User: What is the target, and where does the binder sit on it?

Advisor: It is a YaeQ family protein from Gammaproteobacteria. The site consists mostly of strands, with a helix and loops alongside. Structures and outcomes here are all computed rather than measured, so every verdict on binding is a prediction.

User: Here are the sequences, numbered sequentially along each chain rather than by an antibody scheme.

Target: MGERSGLLRADLRIDDLDRGHHGVYAVRLARHPSETAERLMIRLLAFIGHADTALNFGRDLCVAGEPALLQTAADGSPALWVEVGLPGARRLLQAAGRAPRVSVWAFGGRAAEAWWQRLPARVQALPGLEVRLLAAAETAALAARMARTMRFDCRLQHGRCQLTDAAGTLTLQLQPRPAGGTRPAPSA

Starting nanobody: QVQLQESGGGLVQAGGSLRLSCAASGRTSSINIMGWFRQAPGKEREFVAAIDLIDDDTYDADSVKGRFAISRDNAKNTVYLQMNSLKPEDTAVYYCAASKGLIIAGQTEGYDYWGQGTQVTVSS

This is the structural model for those sequences.
């Protein structure tokens, strides 16, 4: 059995007060053999944060030119292009040419901060670009919740995501960076 | 261009069983998910169950879990809803729905094609 690259299932009840979205989803994620639990769970988190019936996971984690998630408009054109990780400037420019909105879910602590700082200024200023620099402690806690079958009640409000399962509630800060780097500091 | 036709509705006594069928025709290779919704008078259309046509994975609404089962005939473009232990509150028009998407959604916006509905009436 290919259990190491197995298919994971997440049943999601999403109450997103920031977008006025309420949805129920049964998602399946294929874990690539080299994909960490952290990366897989951030792909799931990005789905939760952008949940829409037209949002789908990309087919292959490592294929150049494929987003981590893509939302299509009614005419089939890209509406939202989602990246997970630390995409380079060239990839971000290509994504911005393909979709009016690009959302990056960056993780890795200091590596993610350095990645953002090294991007060209014109890339940092791309219209329609949102970047989330996820906190390392929060992504570690999220990764620890990975299981073959998962069930989350998800409440999103004021840029925070509360994920609740049988083990309790995990809170993640999902506020994108403001333009000009004025992102609020974490409290406590 | 997919057409969905429900059949199998009718009148049944509480505690009874009924099996609904939904036949898909047209460009059916474009659909990946089929499911059932229902609508009682004065209420919104609500999710009942769905099946992923690629691997037969299923998802049921909590209100019908353990009583209803969705399945399909691999040789036909037909899905079924087996309804057991029926209650008067199951009385509704049942609609077949199909989606081009890859993720089962529990709300109507996730479905691209709809049947005209079949009435199920559960008498006490």
């Amino acid at each position: 059995m290919g259990e190491r690259s197995g298919l994971l299932r997440a049943d999601l009840r999403i109450d997103d007060l920031d977008r006025g979205h309420h949805g129920v989803y049964a998602v399946r994620l294929a874990r690539h053999p080299s994909e960490t639990a952290e990366r897989l769970m951030i792909r799931l988190l990005a789905f939760i944060g952008h949940a829409d019936t037209a949002l789908n996971f990309g087919r292959d984690l490592c294929v150049a030119g494929e987003p981590a998630l893509l939302q299509t408009a009614a005419d089939g054109s890209p509406a939202l292009w989602v990246e997970v990780g630390l995409p380079g400037a060239r990839r971000l420019l290509q994504a911005a040419g393909r979709a009016p909105r690009v959302s990056v879910w960056a993780f890795g602590g200091r590596a993610a901060e350095a990645w953002w700082q090294r991007l060209p200024a014109r890339v940092q200023a791309l219209p329609g670009l949102e970047v989330r620099l996820l906190a390392a402690a929060e992504t570690a806690a999220l990764a620890a919740r990975m299981a073959r079958t998962m069930r989350f009640d998800c409440r999103l409000q004021h840029g925070r995501c509360q994920l609740t399962d049988a083990a309790g509630t995990l809170t993640l800060q999902l506020q994108p960076r403001p333009a000009g780097g004025t992102r609020p500091a974490p409290s406590a | 261009q997919v057409q969905l036709q429900e059949s199998g509705g009718g009148l049944v006594q509480a505690g009874g069983s009924l099996r609904l069928s939904c036949a898909a025709s047209g460009r059916t290779s474009s659909i990946n998910i089929m499911g059932w919704f229902r609508q009682a008078p004065g209420k919104e259309r609500e999710f009942v169950a769905a099946i992923d046509l690629i691997d037969d994975d299923t998802y049921d609404a909590d209100s019908v879990k353990g009583r209803f089962a969705i399945s399909r005939d691999n040789a036909k473009n037909t899905v079924y809803l087996q309804m057991n232990s029926l209650k008067p509150e199951d009385t509704a028009v049942y609609y077949c729905a199909a989606s081009k998407g890859l993720i089962i959604a529990g709300q109507t916006e996730g479905y691209d094609y709809w049947g005209q509905g079949t009435q199920v009436t559960v008498s006490s």

How do they meet?

Advisor: In the binder's CDR2, Asp52, Asp55 and Asp57 form salt bridges with target Arg28, and Asp57 also reaches Arg9. In CDR3, Ile104 and Gly106 pair backbone to backbone with target Ala26 and Val24, while Ile103 rests against target Tyr25, Val27, Phe47 and Phe57. We compare each binder mutant with the incumbent, the best design so far.

User: Does the binder attach better after G110L?

Advisor: No, it is predicted to attach far less well. Gly110 in CDR3 only grazes target Thr53, yet with leucine there is no reliable pose. The loop may need glycine's small size or backbone freedom. The starting design stays.

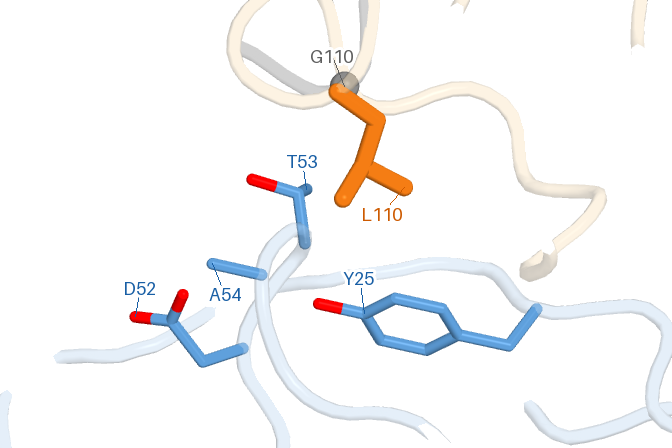
G110L overlaid on the earlier pose near target Tyr25 and Thr53, with the old side chain gray, the new one orange and target residues blue. Only one of the repeated predictions is pictured each time, with dashes for its possible hydrogen bonds; only those that persist from model to model count as bonds in the text.

User: Is the D55Y mutant a poorer binder than the incumbent?

Advisor: No, it is predicted to be better, and becomes the incumbent. This CDR2 position trades its salt bridge with target Arg28 for packing against Leu7 and Arg28, although binder Asp57 loses its bridge to Arg9. An aromatic ring plausibly suits both the leucine and arginine's long side chain.

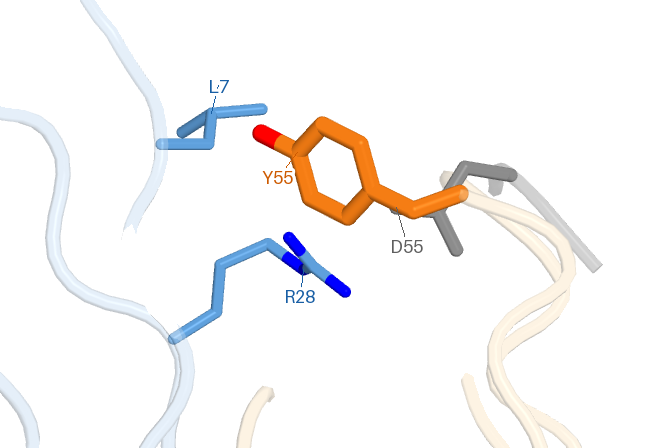
D55Y with target Leu7 and Arg28.

User: Evaluate D57W+A105V against the incumbent.

Advisor: It probably underperforms by a wide margin, and no dependable pose emerges. Tryptophan removes the CDR2 charge that paired with target Arg28, while valine adds branching in CDR3 where alanine lay against target Tyr25. Either could be responsible, and neither is kept.

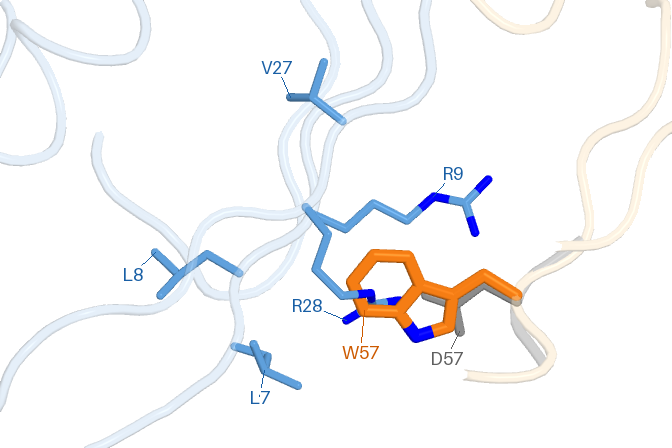
D57W overlaid on the earlier pose near target Leu7, Arg9 and Arg28.

User: Does G106L weaken or strengthen the association?

Advisor: It strengthens it in the predictions, and is carried forward. Leucine keeps glycine's backbone hydrogen bond with target Val24 and adds hydrophobic contact with that residue, a likely source of the gain. In CDR2, Tyr59 leaves target Val24, but Asp57 recovers its bridge to target Arg9.

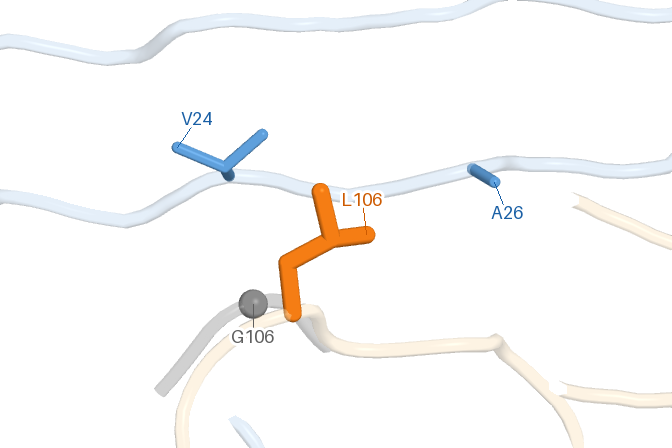
G106L with target Val24 and Ala26.

User: Does N32Y+I54R make the binder attach better?

Advisor: No, predicted attachment is about as before. Neither position, in CDR1 and CDR2 respectively, touches the target consistently before or after, which probably explains the tolerance. The incumbent stands.

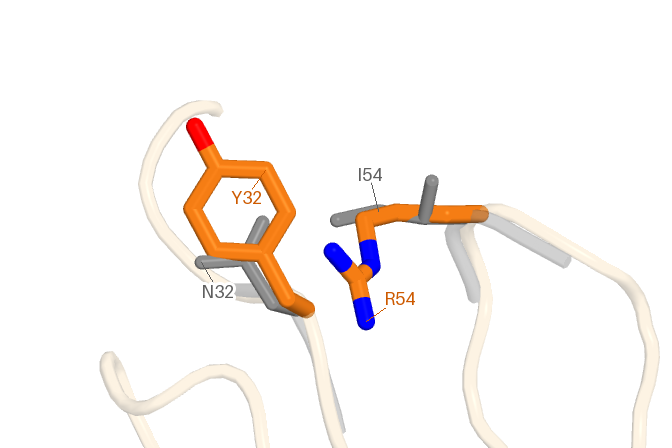
N32Y+I54R, with no target residue near enough to draw.

User: Is Y59K+E109K a poorer binder?

Advisor: Yes, a much poorer one by prediction, with no trustworthy pose, so it is dropped. Binder Tyr59 lay against target Asp11 and Ala26, and Glu109 in CDR3 hydrogen-bonded to target Thr53 through the backbone. Losing the ring could hurt, as could adding positive charge near an arginine-rich site, but the mutations cannot be separated.

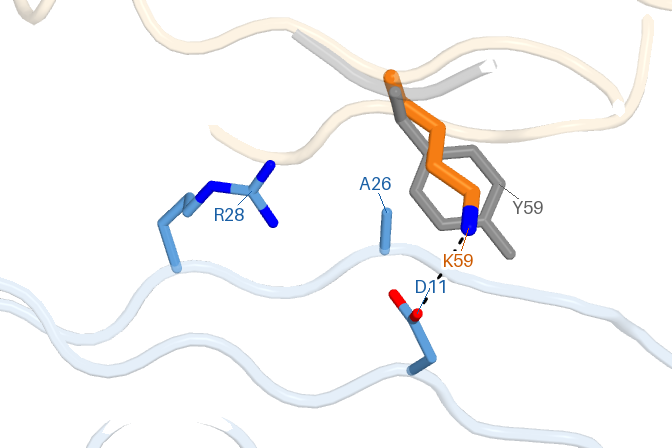
Y59K with target Asp11, Ala26 and Arg28.

User: How does A105T compare with the incumbent?

Advisor: It probably matches it, and is not adopted. Threonine keeps alanine's contact with target Tyr25 and reaches Thr53. However, binder Gln107 loses its hydrogen bond to Tyr25, and Glu109 its bond to Thr53, so gains and losses may cancel.

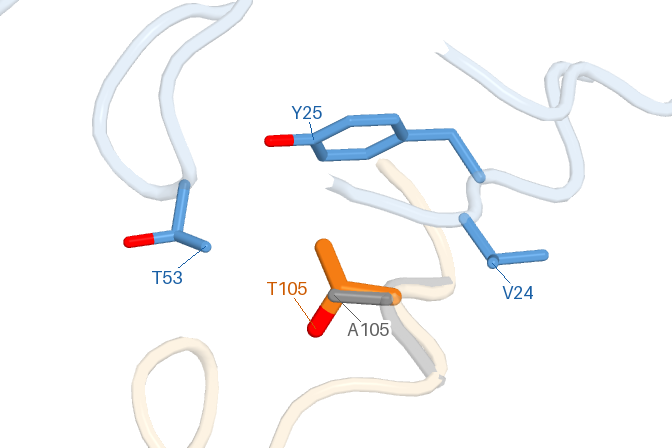
A105T with target Val24, Tyr25 and Thr53.

User: Does G110S weaken or strengthen the association?

Advisor: It is predicted to weaken it greatly, and is discarded. Serine merely brushes target Thr53, as glycine did, but binder Tyr55 leaves target Leu7, Gln107 leaves Thr53, and Thr58 loses a backbone hydrogen bond to Arg28. Since both serine and leucine fare badly, glycine probably permits a loop shape that other residues strain.

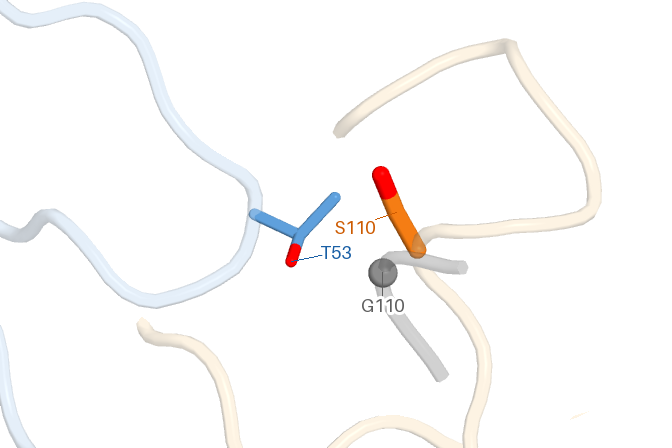
G110S with target Thr53.

User: Does the binder attach better with D56N+D57I?

Advisor: No, it is expected to attach less well, so the incumbent remains. Binder position 56 has no stable contact either way. Ile57 still lies against target Arg28 but cannot form aspartate's salt bridges with Arg9 and Arg28, and binder Tyr55 slips off Arg28. The lost charge pairing is the likelier cause, though it is not isolated.

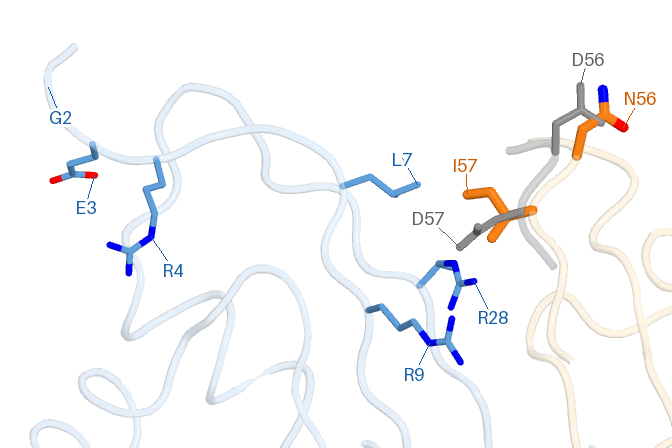
D56N+D57I with target Arg4, Leu7, Arg9 and Arg28.

User: Is Y59M+I104P a poorer binder than the incumbent?

Advisor: Yes, it is predicted to be far poorer, lacks a credible pose and is set aside. Methionine replaces the ring that covered target Asp11 and Ala26. Proline has no amide hydrogen, so it could disrupt binder Ile104's backbone pairing with Ala26. Either mutation might suffice.

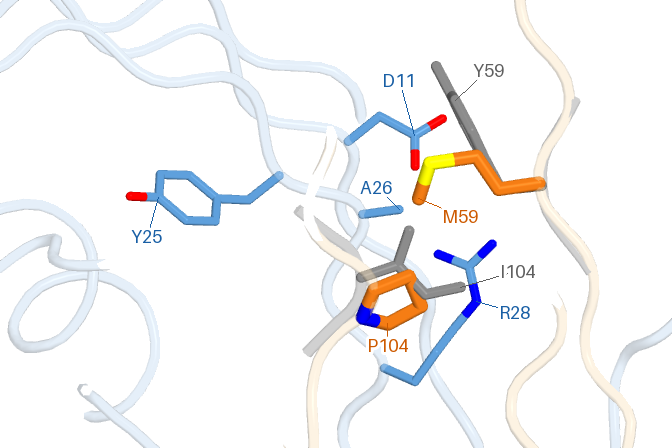
Y59M+I104P overlaid on the earlier pose near target Asp11, Tyr25, Ala26 and Arg28.

User: Evaluate the effect of I103W.

Advisor: It probably falls far short of the incumbent, with no well-defined pose, and is not retained. Binder Ile103 nestles among target Tyr25, Val27, Phe47 and Phe57. Tryptophan is also hydrophobic, but presumably too large for that pocket.

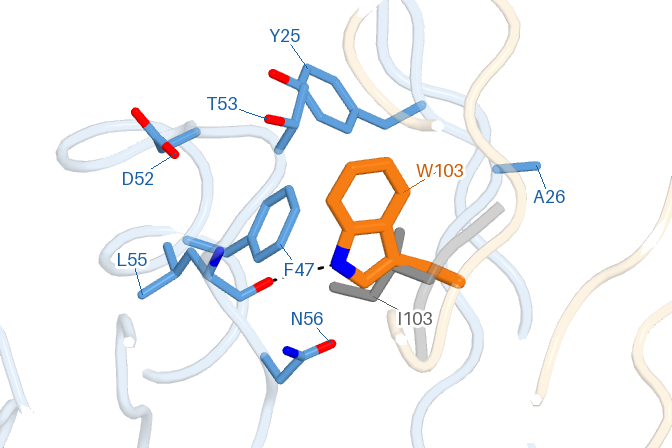
I103W with target Tyr25, Ala26, Phe47 and Leu55.

User: Does I103V+A105N strengthen or weaken the association?

Advisor: It strengthens the modelled association, giving a new incumbent. Valine keeps isoleucine's pocket partners with less bulk. Asparagine keeps target Tyr25 and adds Thr53, while binder Gln107 gives up its Tyr25 hydrogen bond and Thr53 contact and settles against target Val24. Threonine at 105 also reached Thr53 without a gain, so that contact alone hardly explains the result, and neither mutation can take sole credit.

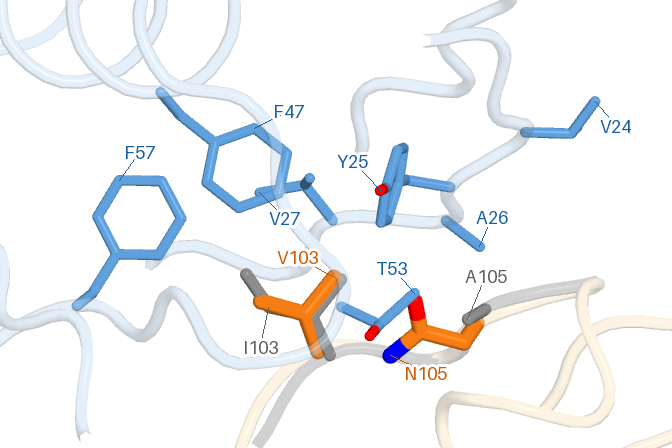
I103V+A105N with target Tyr25, Val27, Phe47, Thr53 and Phe57.

User: Does the binder attach better after D56G+N105H?

Advisor: No, predicted attachment is much worse, and the incumbent holds. Histidine touches target Tyr25 and Thr53 as asparagine did, and binder position 56 still has no lasting contact. Yet binder Asp57 loses target Leu7 and its Arg9 bridge, and Tyr55 loses target Ala30. Glycine may loosen CDR2, or histidine's ring may shift the binder.

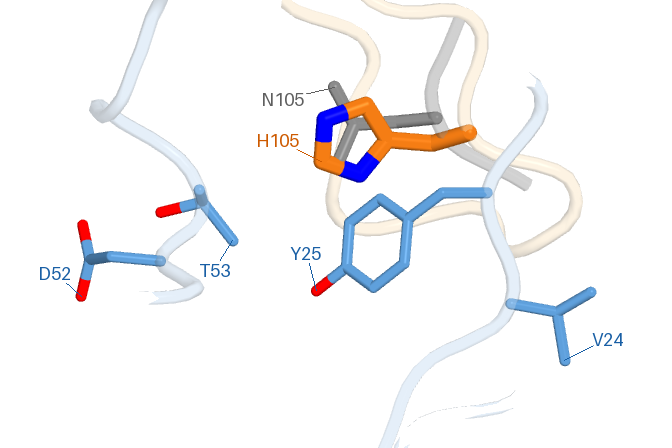
N105H with target Val24, Tyr25 and Thr53.

User: Is V103A+Q107F a poorer binder?

Advisor: Yes, far poorer in the predictions, with no convincing pose, so it goes no further. Alanine probably underfills the pocket that valine occupied. Phenylalanine replaces a CDR3 glutamine that lay against target Gly23 and Val24 and hydrogen-bonded to the Val24 backbone. Their separate effects are unknown.

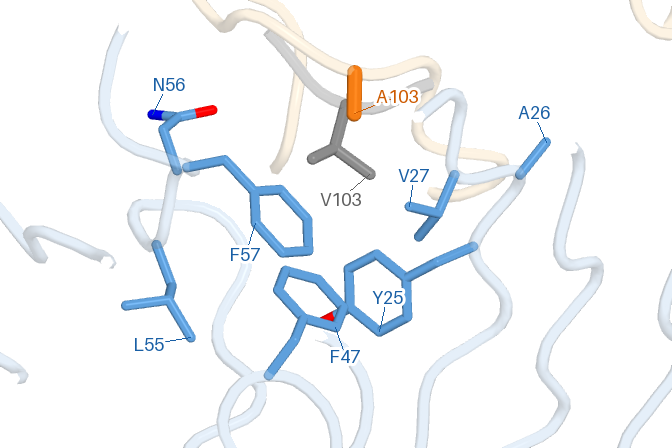
V103A overlaid on the earlier pose near target Tyr25, Val27, Phe47 and Phe57.

User: Evaluate Y55H+G110S against the incumbent.

Advisor: It probably underperforms badly, and neither mutation is kept. Binder Tyr55 by now spans target Arg4, Leu7, Arg28 and Ala30, whereas histidine reaches only Leu7 and Arg28. Ser110 again just skims target Thr53. G110S was already very costly alone, so histidine's share is uncertain.

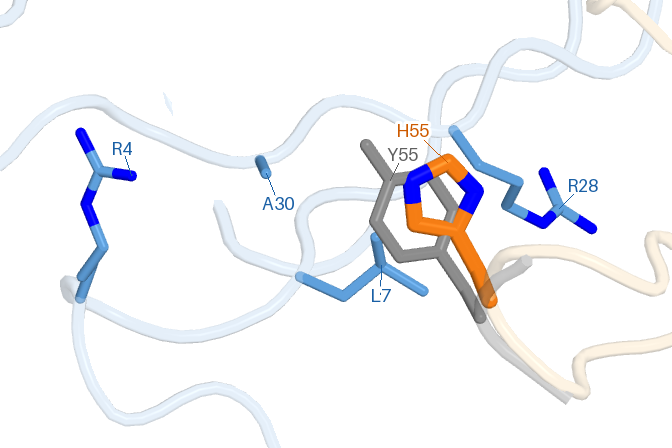
Y55H with target Arg4, Leu7, Arg28 and Ala30.

User: Does I54R+D56N weaken or strengthen the association?

Advisor: It is predicted to do neither, leaving the incumbent in place. Binder position 54 swaps a glancing contact with target Arg4 for one with Arg28, and position 56 still makes no steady contact. This tolerance supports the inference that D57I caused the loss in D56N+D57I.

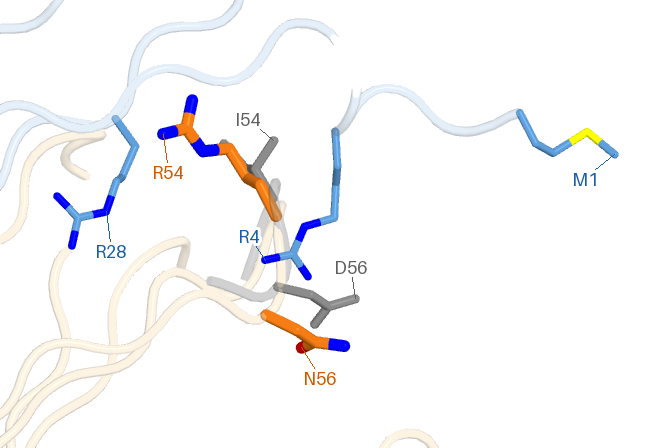
I54R+D56N with target Met1, Arg4 and Arg28.

User: Which design is best overall?

Advisor: The one carrying D55Y+I103V+A105N+G106L. It is predicted to bind far better than the starting design, with a confidently modelled interface.

Final sequence: QVQLQESGGGLVQAGGSLRLSCAASGRTSSINIMGWFRQAPGKEREFVAAIDLIYDDTYDADSVKGRFAISRDNAKNTVYLQMNSLKPEDTAVYYCAASKGLVINLQTEGYDYWGQGTQVTVSS

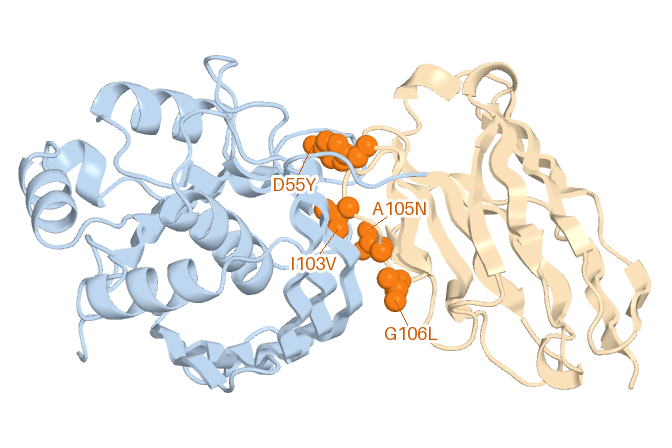
The final complex, with the target pale blue, the binder pale orange and side chains that differ from the start as orange spheres.

User: What does this target want from a binder?

Advisor: The predictions favor a CDR3 that pairs with the target's strand, binder positions 104 and 106 bonding through their backbones to target Ala26 and Val24. They favor leucine at 106 to cover Val24, and valine or isoleucine at 103 for the hydrophobic pocket. Position 105 accepts alanine, threonine or asparagine against target Tyr25, and glycine is preferred at 110.

In CDR2, they favor tyrosine at 55 over target Leu7 and Arg28, and aspartate at 57 for target Arg9 and Arg28. Binder Tyr59 and Gln107 seem worth keeping, although they were only replaced alongside other mutations. Positions 32 and 54 look tolerant.

The clearest things to avoid are tryptophan at 103 and replacing Gly110. On the weaker evidence of paired mutations, the predictions also disfavor removing the charge at 57, alanine at 103, proline at 104, and lysines at 59 and 109.